User: The target is the antitoxin SocA-like Panacea domain-containing protein.

Target sequence: MATAHDVAAYILAGNGPMTAMKLQKLCYYSQAFSLAWFNEPVFNNRIEAWTNGPVVRDLWLSHKGQFNVSEISEGKPEALSNRERGIIDAVLEAMGGLTGKQLSDRTHSEGPWAKNYDGDDAFPNGEITHEELAHYYRQVANA

Starting nanobody, numbered sequentially along the chain: EVQLVESGGGLVQAGGSLRLSCVASGITLRRGFMAWYRQPPGNERDWVATIFGGLTNYADSVKGRFTVSRDNAKNTLYLQMNSLEPEDTATYYCWDFINSIWGQGTLVTVSS

This is the structural model for those sequences.
Amino acid sequence: MATAHDVAAYILAGNGPMTAMKLQKLCYYSQAFSLAWFNEPVFNNRIEAWTNGPVVRDLWLSHKGQFNVSEISEGKPEALSNRERGIIDAVLEAMGGLTGKQLSDRTHSEGPWAKNYDGDDAFPNGEITHEELAHYYRQVANA
Amino acid sequence: EVQLVESGGGLVQAGGSLRLSCVASGITLRRGFMAWYRQPPGNERDWVATIFGGLTNYADSVKGRFTVSRDNAKNTLYLQMNSLEPEDTATYYCWDFINSIWGQGTLVTVSS
Repeated sequence: MATAHDVAAYILAGNGPMTAMKLQKLCYYSQAFSLAWFNEPVFNNRIEAWTNGPVVRDLWLSHKGQFNVSEISEGKPEALSNRERGIIDAVLEAMGGLTGKQLSDRTHSEGPWAKNYDGDDAFPNGEITHEELAHYYRQVANA
Repeated sequence: EVQLVESGGGLVQAGGSLRLSCVASGITLRRGFMAWYRQPPGNERDWVATIFGGLTNYADSVKGRFTVSRDNAKNTLYLQMNSLEPEDTATYYCWDFINSIWGQGTLVTVSS
């Protein structure tokens, strides 16, 4: 099983540095559309509903305090299968031109975040589950 | 302004083929998440096919008969429809996920 760090490293290797917010949302949508399209997660890392949208908490620990991220040294892009790379590439092609802010704003209008966001004082922050992602994004993608 | 315009519909005999086109303006299709839907007369709009990057997927009723593709140089999404059946009679729409827009539709009538 690949990790969110592997996905992040793959995105950065192919697209160069970007904001932490953008990187997080591209990882989120990669997981969401893998579940919608193949009913298979790319990673098992927990996704939480934060103020600025979904966050992969384990990935955040690797970049917290950084506005721009150029590498995620824990990540190994070679751990990704051809299917997983295919999903990530599709996400980058469709959404990679959007800013982190635009991606964040998009997630605020979508059920998985909206259902699970309990405010910044929540602990633990609400989890966005594989089932919720698959269900919501399959309806949007009709995959 | 973002627009999608379908064309290529018409009357065709059962067993025949048609290719539908959806031309996009104001967006670049190589960054697109696009789909084809159809609305049979008097019925709801049904999903037909999706293209998402290099991935394609199809409704069971059209698998093996229909192929979705795109030509990025022409900014055009295609639906190649083979082995058409009367049940394929519908208005066909293209849809863009990112911008949440529909085309105007193109009518396909399959006679028995």

All structures and binding outcomes here are computed, not measured.

Is Asn57Lys with Phe97Trp a gain or a loss for binding?

Expert: A large predicted gain, so both carry forward. In CDR2, Lys57 rests against target Trp37, as asparagine did. In CDR3, Trp97 keeps target Phe33 and Val140 and trades Arg106 for Met95. Its larger ring may cover this hydrophobic surface better, though neither substitution is tested alone.

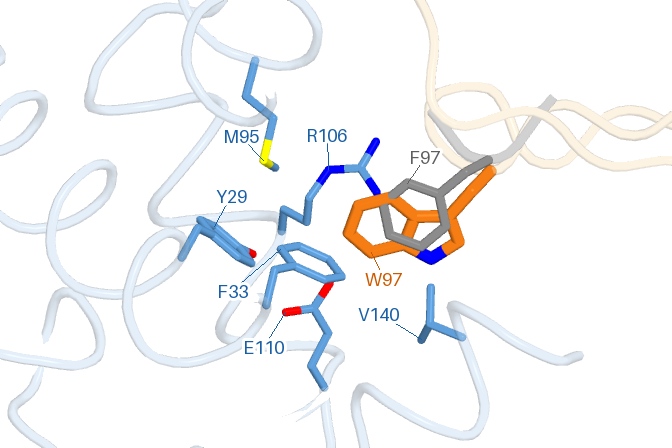
Phe97Trp near target Phe33, Met95 and Val140, with the old side chain gray, the new one orange and target residues blue. In every panel, a dashed line is a polar contact in that particular model; the text follows the consensus of the predictions, so the two can differ.

User: Would Phe33Trp, Phe52Met and Leu55Trp strengthen the binder's grip?

Expert: No, the predicted grip is far weaker. Binder Phe52 had lain against target Phe33, Trp37, Ala90, Val91 and Ala94, with binder residues 33 and 55 on either side. Two tryptophans might crowd that patch, but the variant cannot be placed reliably enough to tell.

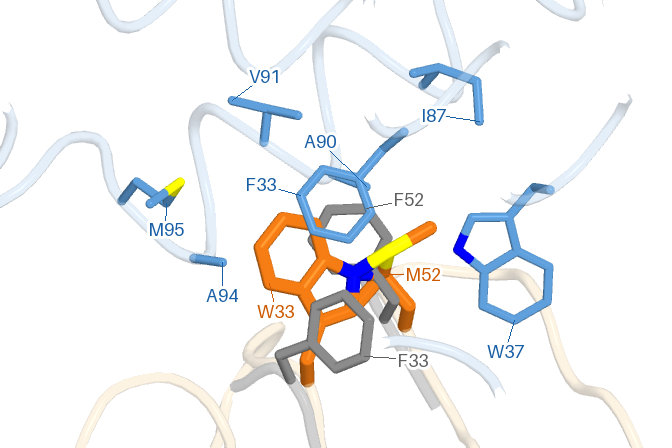
Phe52Met and Phe33Trp, with target Phe33, Trp37, Ala90 and Val91.

User: Does a variant with Thr28Ser, Leu29Val, Arg31His and Phe33Ile retain, exceed or fall short of the binding of the best design so far?

Expert: It is predicted to exceed it, and all four are kept. Binder residues 28 and 29 have no lasting contact before or after, while His31 stays against target Glu93. Ile33 keeps target Phe33 and Val140 and swaps Ala141 for Ala94. Binder Arg30 also gains a salt bridge to target Glu93, so the benefit may come from CDR1 settling differently.

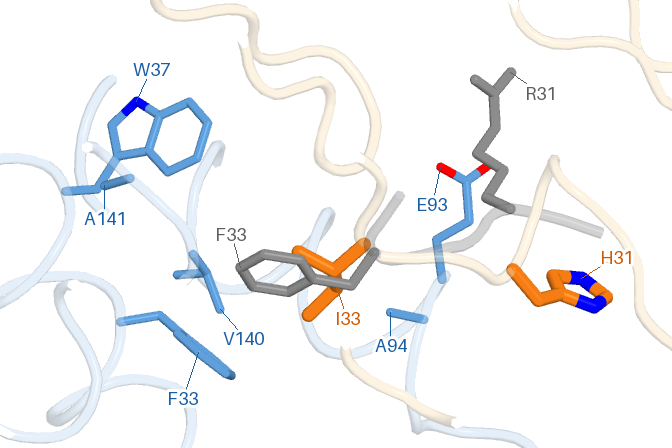
Phe33Ile and Arg31His, with target Phe33, Glu93, Ala94 and Val140.

User: Are His31Arg, Phe52Ile and Ile98Phe bad news for binding?

Expert: Yes, predicted binding suffers badly. Arg31 only grazes target Glu93, where histidine sat snugly, and Ile52 loses target Val91, perhaps lacking the ring's reach. Binder residue 98 moves from target Met95 to Leu98.

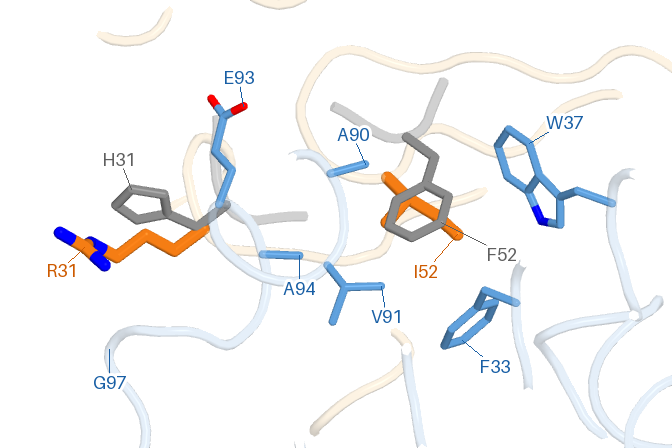
Phe52Ile and His31Arg, with target Trp37, Val91 and Glu93.

User: Do Lys57Leu, Trp95Asn, Trp97Tyr and Ile98Trp amount to a gain or a loss?

Expert: A large loss, by the prediction. Leu57 lacks lysine's hydrogen bond to the target Trp37 backbone, and Asn95 lets go of target Gln139. Tyr97 keeps only target Val140 from tryptophan's broad footprint. Trp98 reaches target Tyr29, apparently too little compensation.

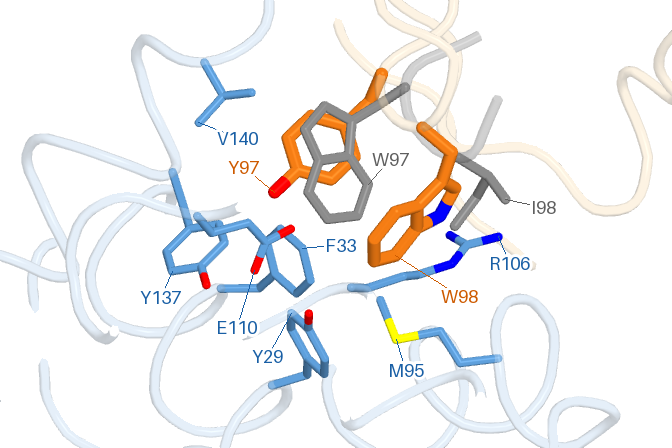
Trp97Tyr and Ile98Trp, with target Tyr29, Met95, Arg106 and Val140.

User: Would Arg30Ser, Gly32Ser and Ile98Phe tighten the hold on the target?

Expert: Yes, modelled binding strengthens, making this the best design so far. Phe98 leaves target Met95 to lie against Leu98 and Arg106, preserving the backbone hydrogen bond to Arg106. An aromatic face suits both leucine and arginine's flat guanidinium group, which may help, though the step does not isolate it. Ser30 still touches target Glu93 without the salt bridge, and Ser32, like glycine, only brushes target Ala94.

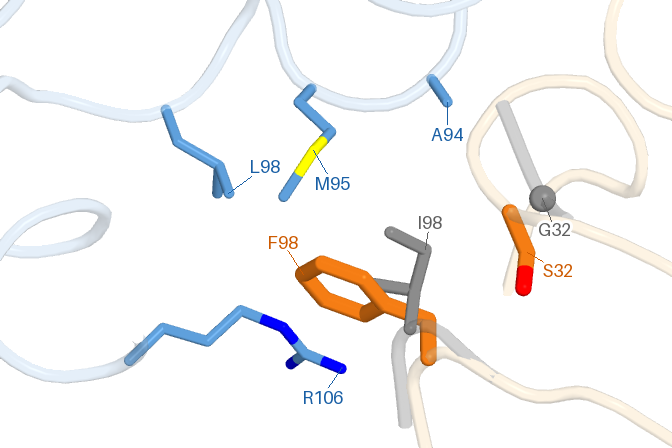
Ile98Phe and Gly32Ser, with target Ala94, Met95, Leu98 and Arg106.

User: Does His31Leu with Phe52Tyr match, exceed or fall short of the best design so far?

Expert: It falls far short in predicted binding. His31 had only skimmed the target, whereas Phe52 sat among target Phe33, Trp37, Ala90 and Val91. Burying a hydroxyl there could be costly, but no trustworthy pose emerges to check that.

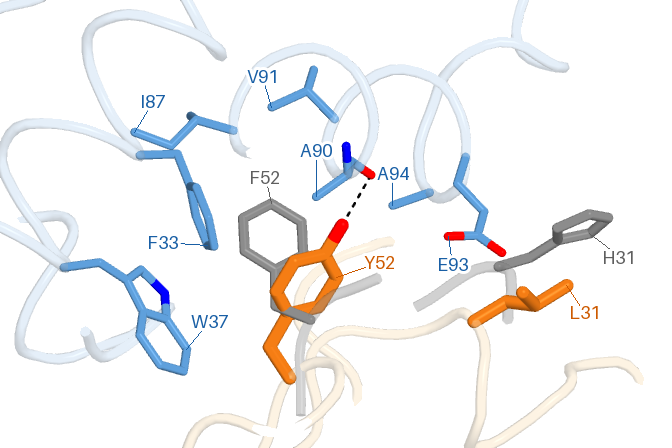
Phe52Tyr and His31Leu, with target Phe33, Trp37, Val91 and Glu93.

User: Frankly, do Thr56Ala, Lys57Ala, Trp97Tyr and Phe98Tyr hurt binding?

Expert: Yes, computed binding drops sharply. The binder shifts, and Ala57 lacks the hydrogen bond to target Trp37. Tyr97 bonds to target Glu110 but loses Gln139 and Val140, while Tyr98 leaves target Leu98 and Arg106 for Ala94 and Met95. Binder residue 56 stays marginal. The new polar contacts seem a poor exchange for the old fit.

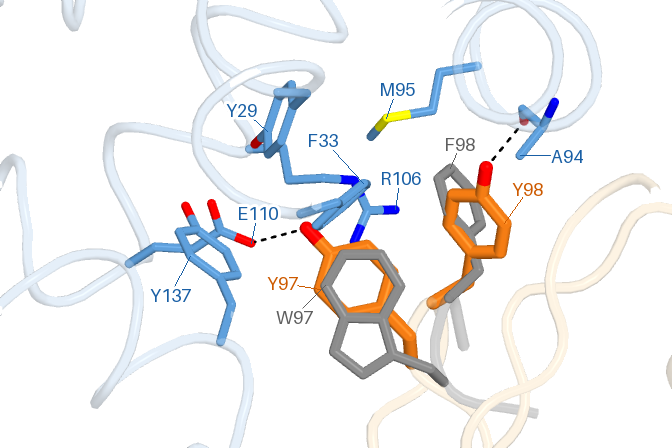
Trp97Tyr and Phe98Tyr, with target Ala94, Met95, Arg106 and Glu110.

User: Is His31Arg with Phe52Ile a gain or a loss at this step?

Expert: A large predicted loss. Arg31 makes only glancing contacts, and Ile52 again loses target Val91, despite picking up Ala94. Both designs compared here carry Phe98, which suggests this pair also drove the earlier loss when it came with Ile98Phe.

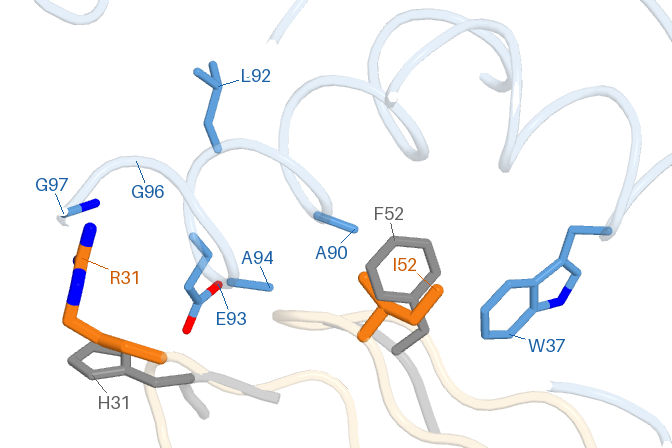
Phe52Ile and His31Arg, with target Trp37, Ala90, Glu93 and Ala94.

User: Would Ser30Gly, Leu55Ala and Phe98Ser strengthen the grip?

Expert: No, it is expected to weaken greatly. Leu55 had covered target Trp37, Phe38 and Ile87, and Phe98 had covered target Leu98 and Arg106. Shrinking both probably removes too much nonpolar surface, although the variant's binding position is too uncertain to read contacts from.

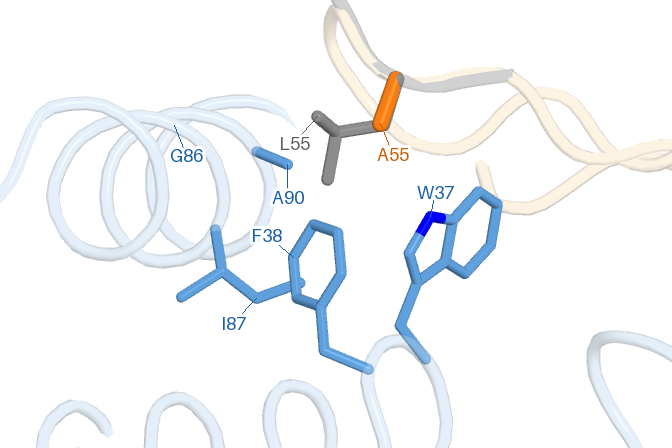
Leu55Ala overlaid on the earlier design's pose, with target Trp37, Phe38 and Ile87.

User: With Ser30Gly, Ser32Arg and Phe98Thr, does binding hold, rise or fall short?

Expert: It is predicted to fall far short. Thr98 retains the backbone hydrogen bond to target Arg106 but loses the ring's contacts with Leu98 and Arg106, suggesting that the bond alone is insufficient. Gly30 loosens from target Glu93, and Arg32 still hardly meets target Ala94.

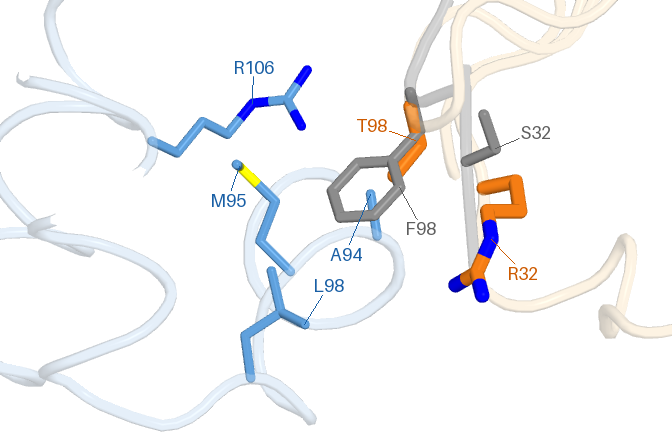
Phe98Thr and Ser32Arg, with target Ala94, Leu98 and Arg106.

User: Are Ser30Asp, Thr50Asn, Leu55Ile and Thr56Val bad news?

Expert: Yes, modelled binding suffers heavily. Asp30 puts a negative charge beside target Glu93, probably repelling it. Asn50 loses threonine's hydrogen bond to the target Val140 backbone, Ile55 loses target Trp37, and Val56 has no stable contact. Any of these could contribute.

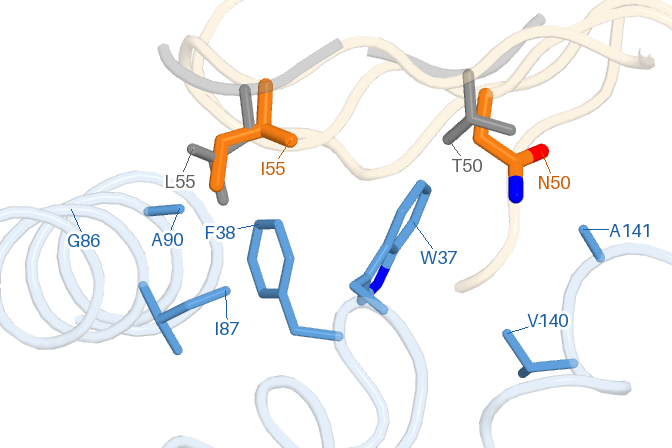
Leu55Ile and Thr50Asn, with target Trp37, Phe38, Ile87 and Val140.

User: Would you call Phe52Leu with Lys57Asn a gain or a loss?

Expert: A large computed loss. Leu52, like isoleucine, misses target Val91, so being hydrophobic may not be enough here. The shorter Asn57 still touches target Trp37 but does not hydrogen-bond to its backbone.

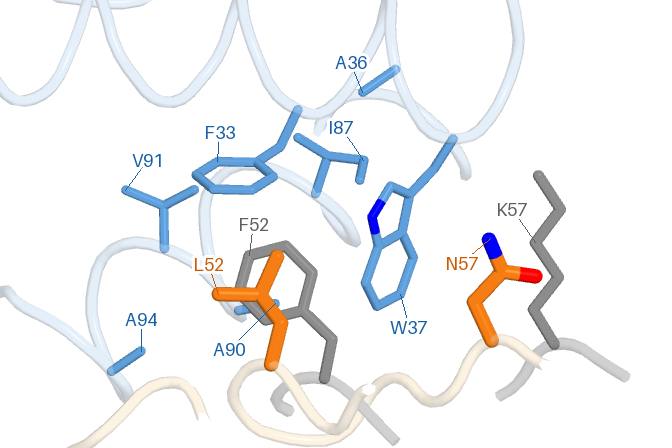
Phe52Leu and Lys57Asn, with target Phe33, Trp37, Ala90 and Val91.

User: Would Ser32Gly and Leu55Ile make the binder grip harder?

Expert: No, the predicted grip is much weaker. Binder residue 32 remains peripheral, while Ile55 keeps target Trp37 but exchanges Phe38 and Ile87 for Ala90. Target Trp37 also loses its contact with binder Thr50 and its hydrogen bond from Lys57. Branching nearer the backbone may unsettle CDR2, though glycine's flexibility could matter too.

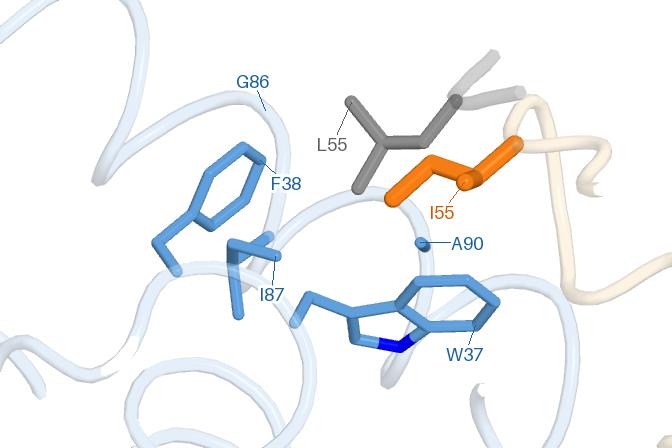
Leu55Ile, with target Trp37, Phe38, Ile87 and Ala90.

User: Do Gly53Ser, Thr56Ser, Lys57Arg and Phe98Tyr together match, exceed or trail the best design so far?

Expert: They trail it by a wide predicted margin. Ser53 gains a hydrogen bond to target Glu93, and Ser56 changes little. However, Arg57 loses the bond to target Trp37 and approaches target Arg138, where like charges may repel. Tyr98 keeps target Leu98 but gives up Arg106 for Gln102.

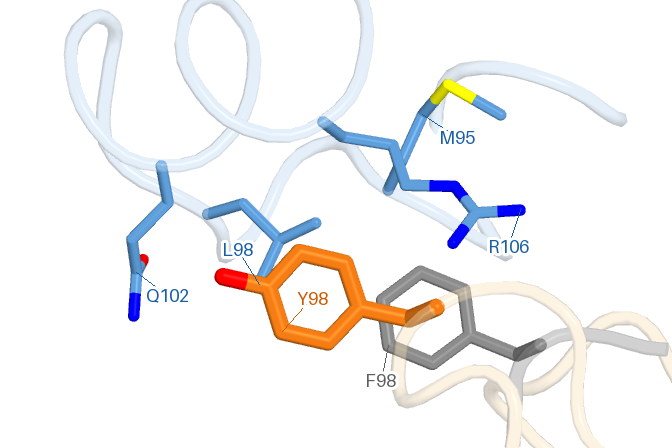
Phe98Tyr, with target Met95, Leu98, Gln102 and Arg106.

User: Which design comes out best overall?

Expert: The one from the sixth step, predicted to bind far better than the start, with a confidently modelled interface. It carries Thr28Ser, Leu29Val, Arg30Ser, Arg31His, Gly32Ser, Phe33Ile, Asn57Lys, Phe97Trp and Ile98Phe.

Final sequence: EVQLVESGGGLVQAGGSLRLSCVASGISVSHSIMAWYRQPPGNERDWVATIFGGLTKYADSVKGRFTVSRDNAKNTLYLQMNSLEPEDTATYYCWDWFNSIWGQGTLVTVSS

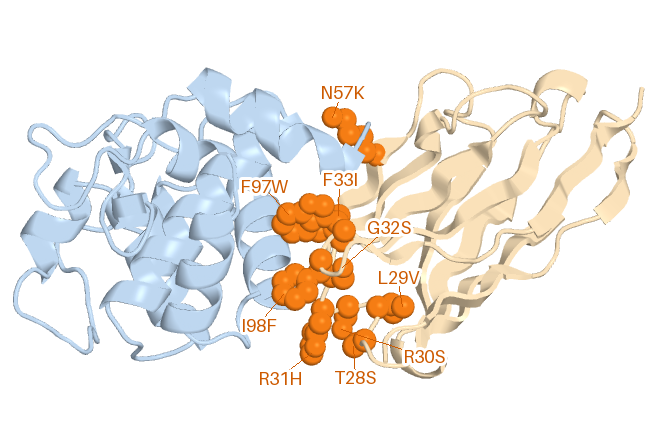
The final complex, with the target pale blue, the binder pale orange and side chains that differ from the start as orange spheres.

User: What does this target want from a binder?

Expert: The predictions favor closely fitted hydrophobic side chains on its helices. In CDR2, that means Phe52 against target Phe33, Trp37, Ala90 and Val91, and Leu55 against target Trp37, Phe38 and Ile87. Binder Ile33 and Trp97 share target Phe33 and Val140, while aromatic Phe98 meets target Leu98 and Arg106.

Around this core, they favor hydrogen bonds to the target backbone from binder Tyr37, Trp47, Thr50 and Lys57, plus a salt bridge from framework Arg70 to target Glu93.

Because substitutions come in groups, what to avoid is inferred. The predictions disfavor designs that replace binder Phe52 or Leu55, even conservatively, shrink Trp97, or put tyrosine or a small polar residue at binder position 98. They also disfavor designs that bring like charges near target Glu93 or Arg138.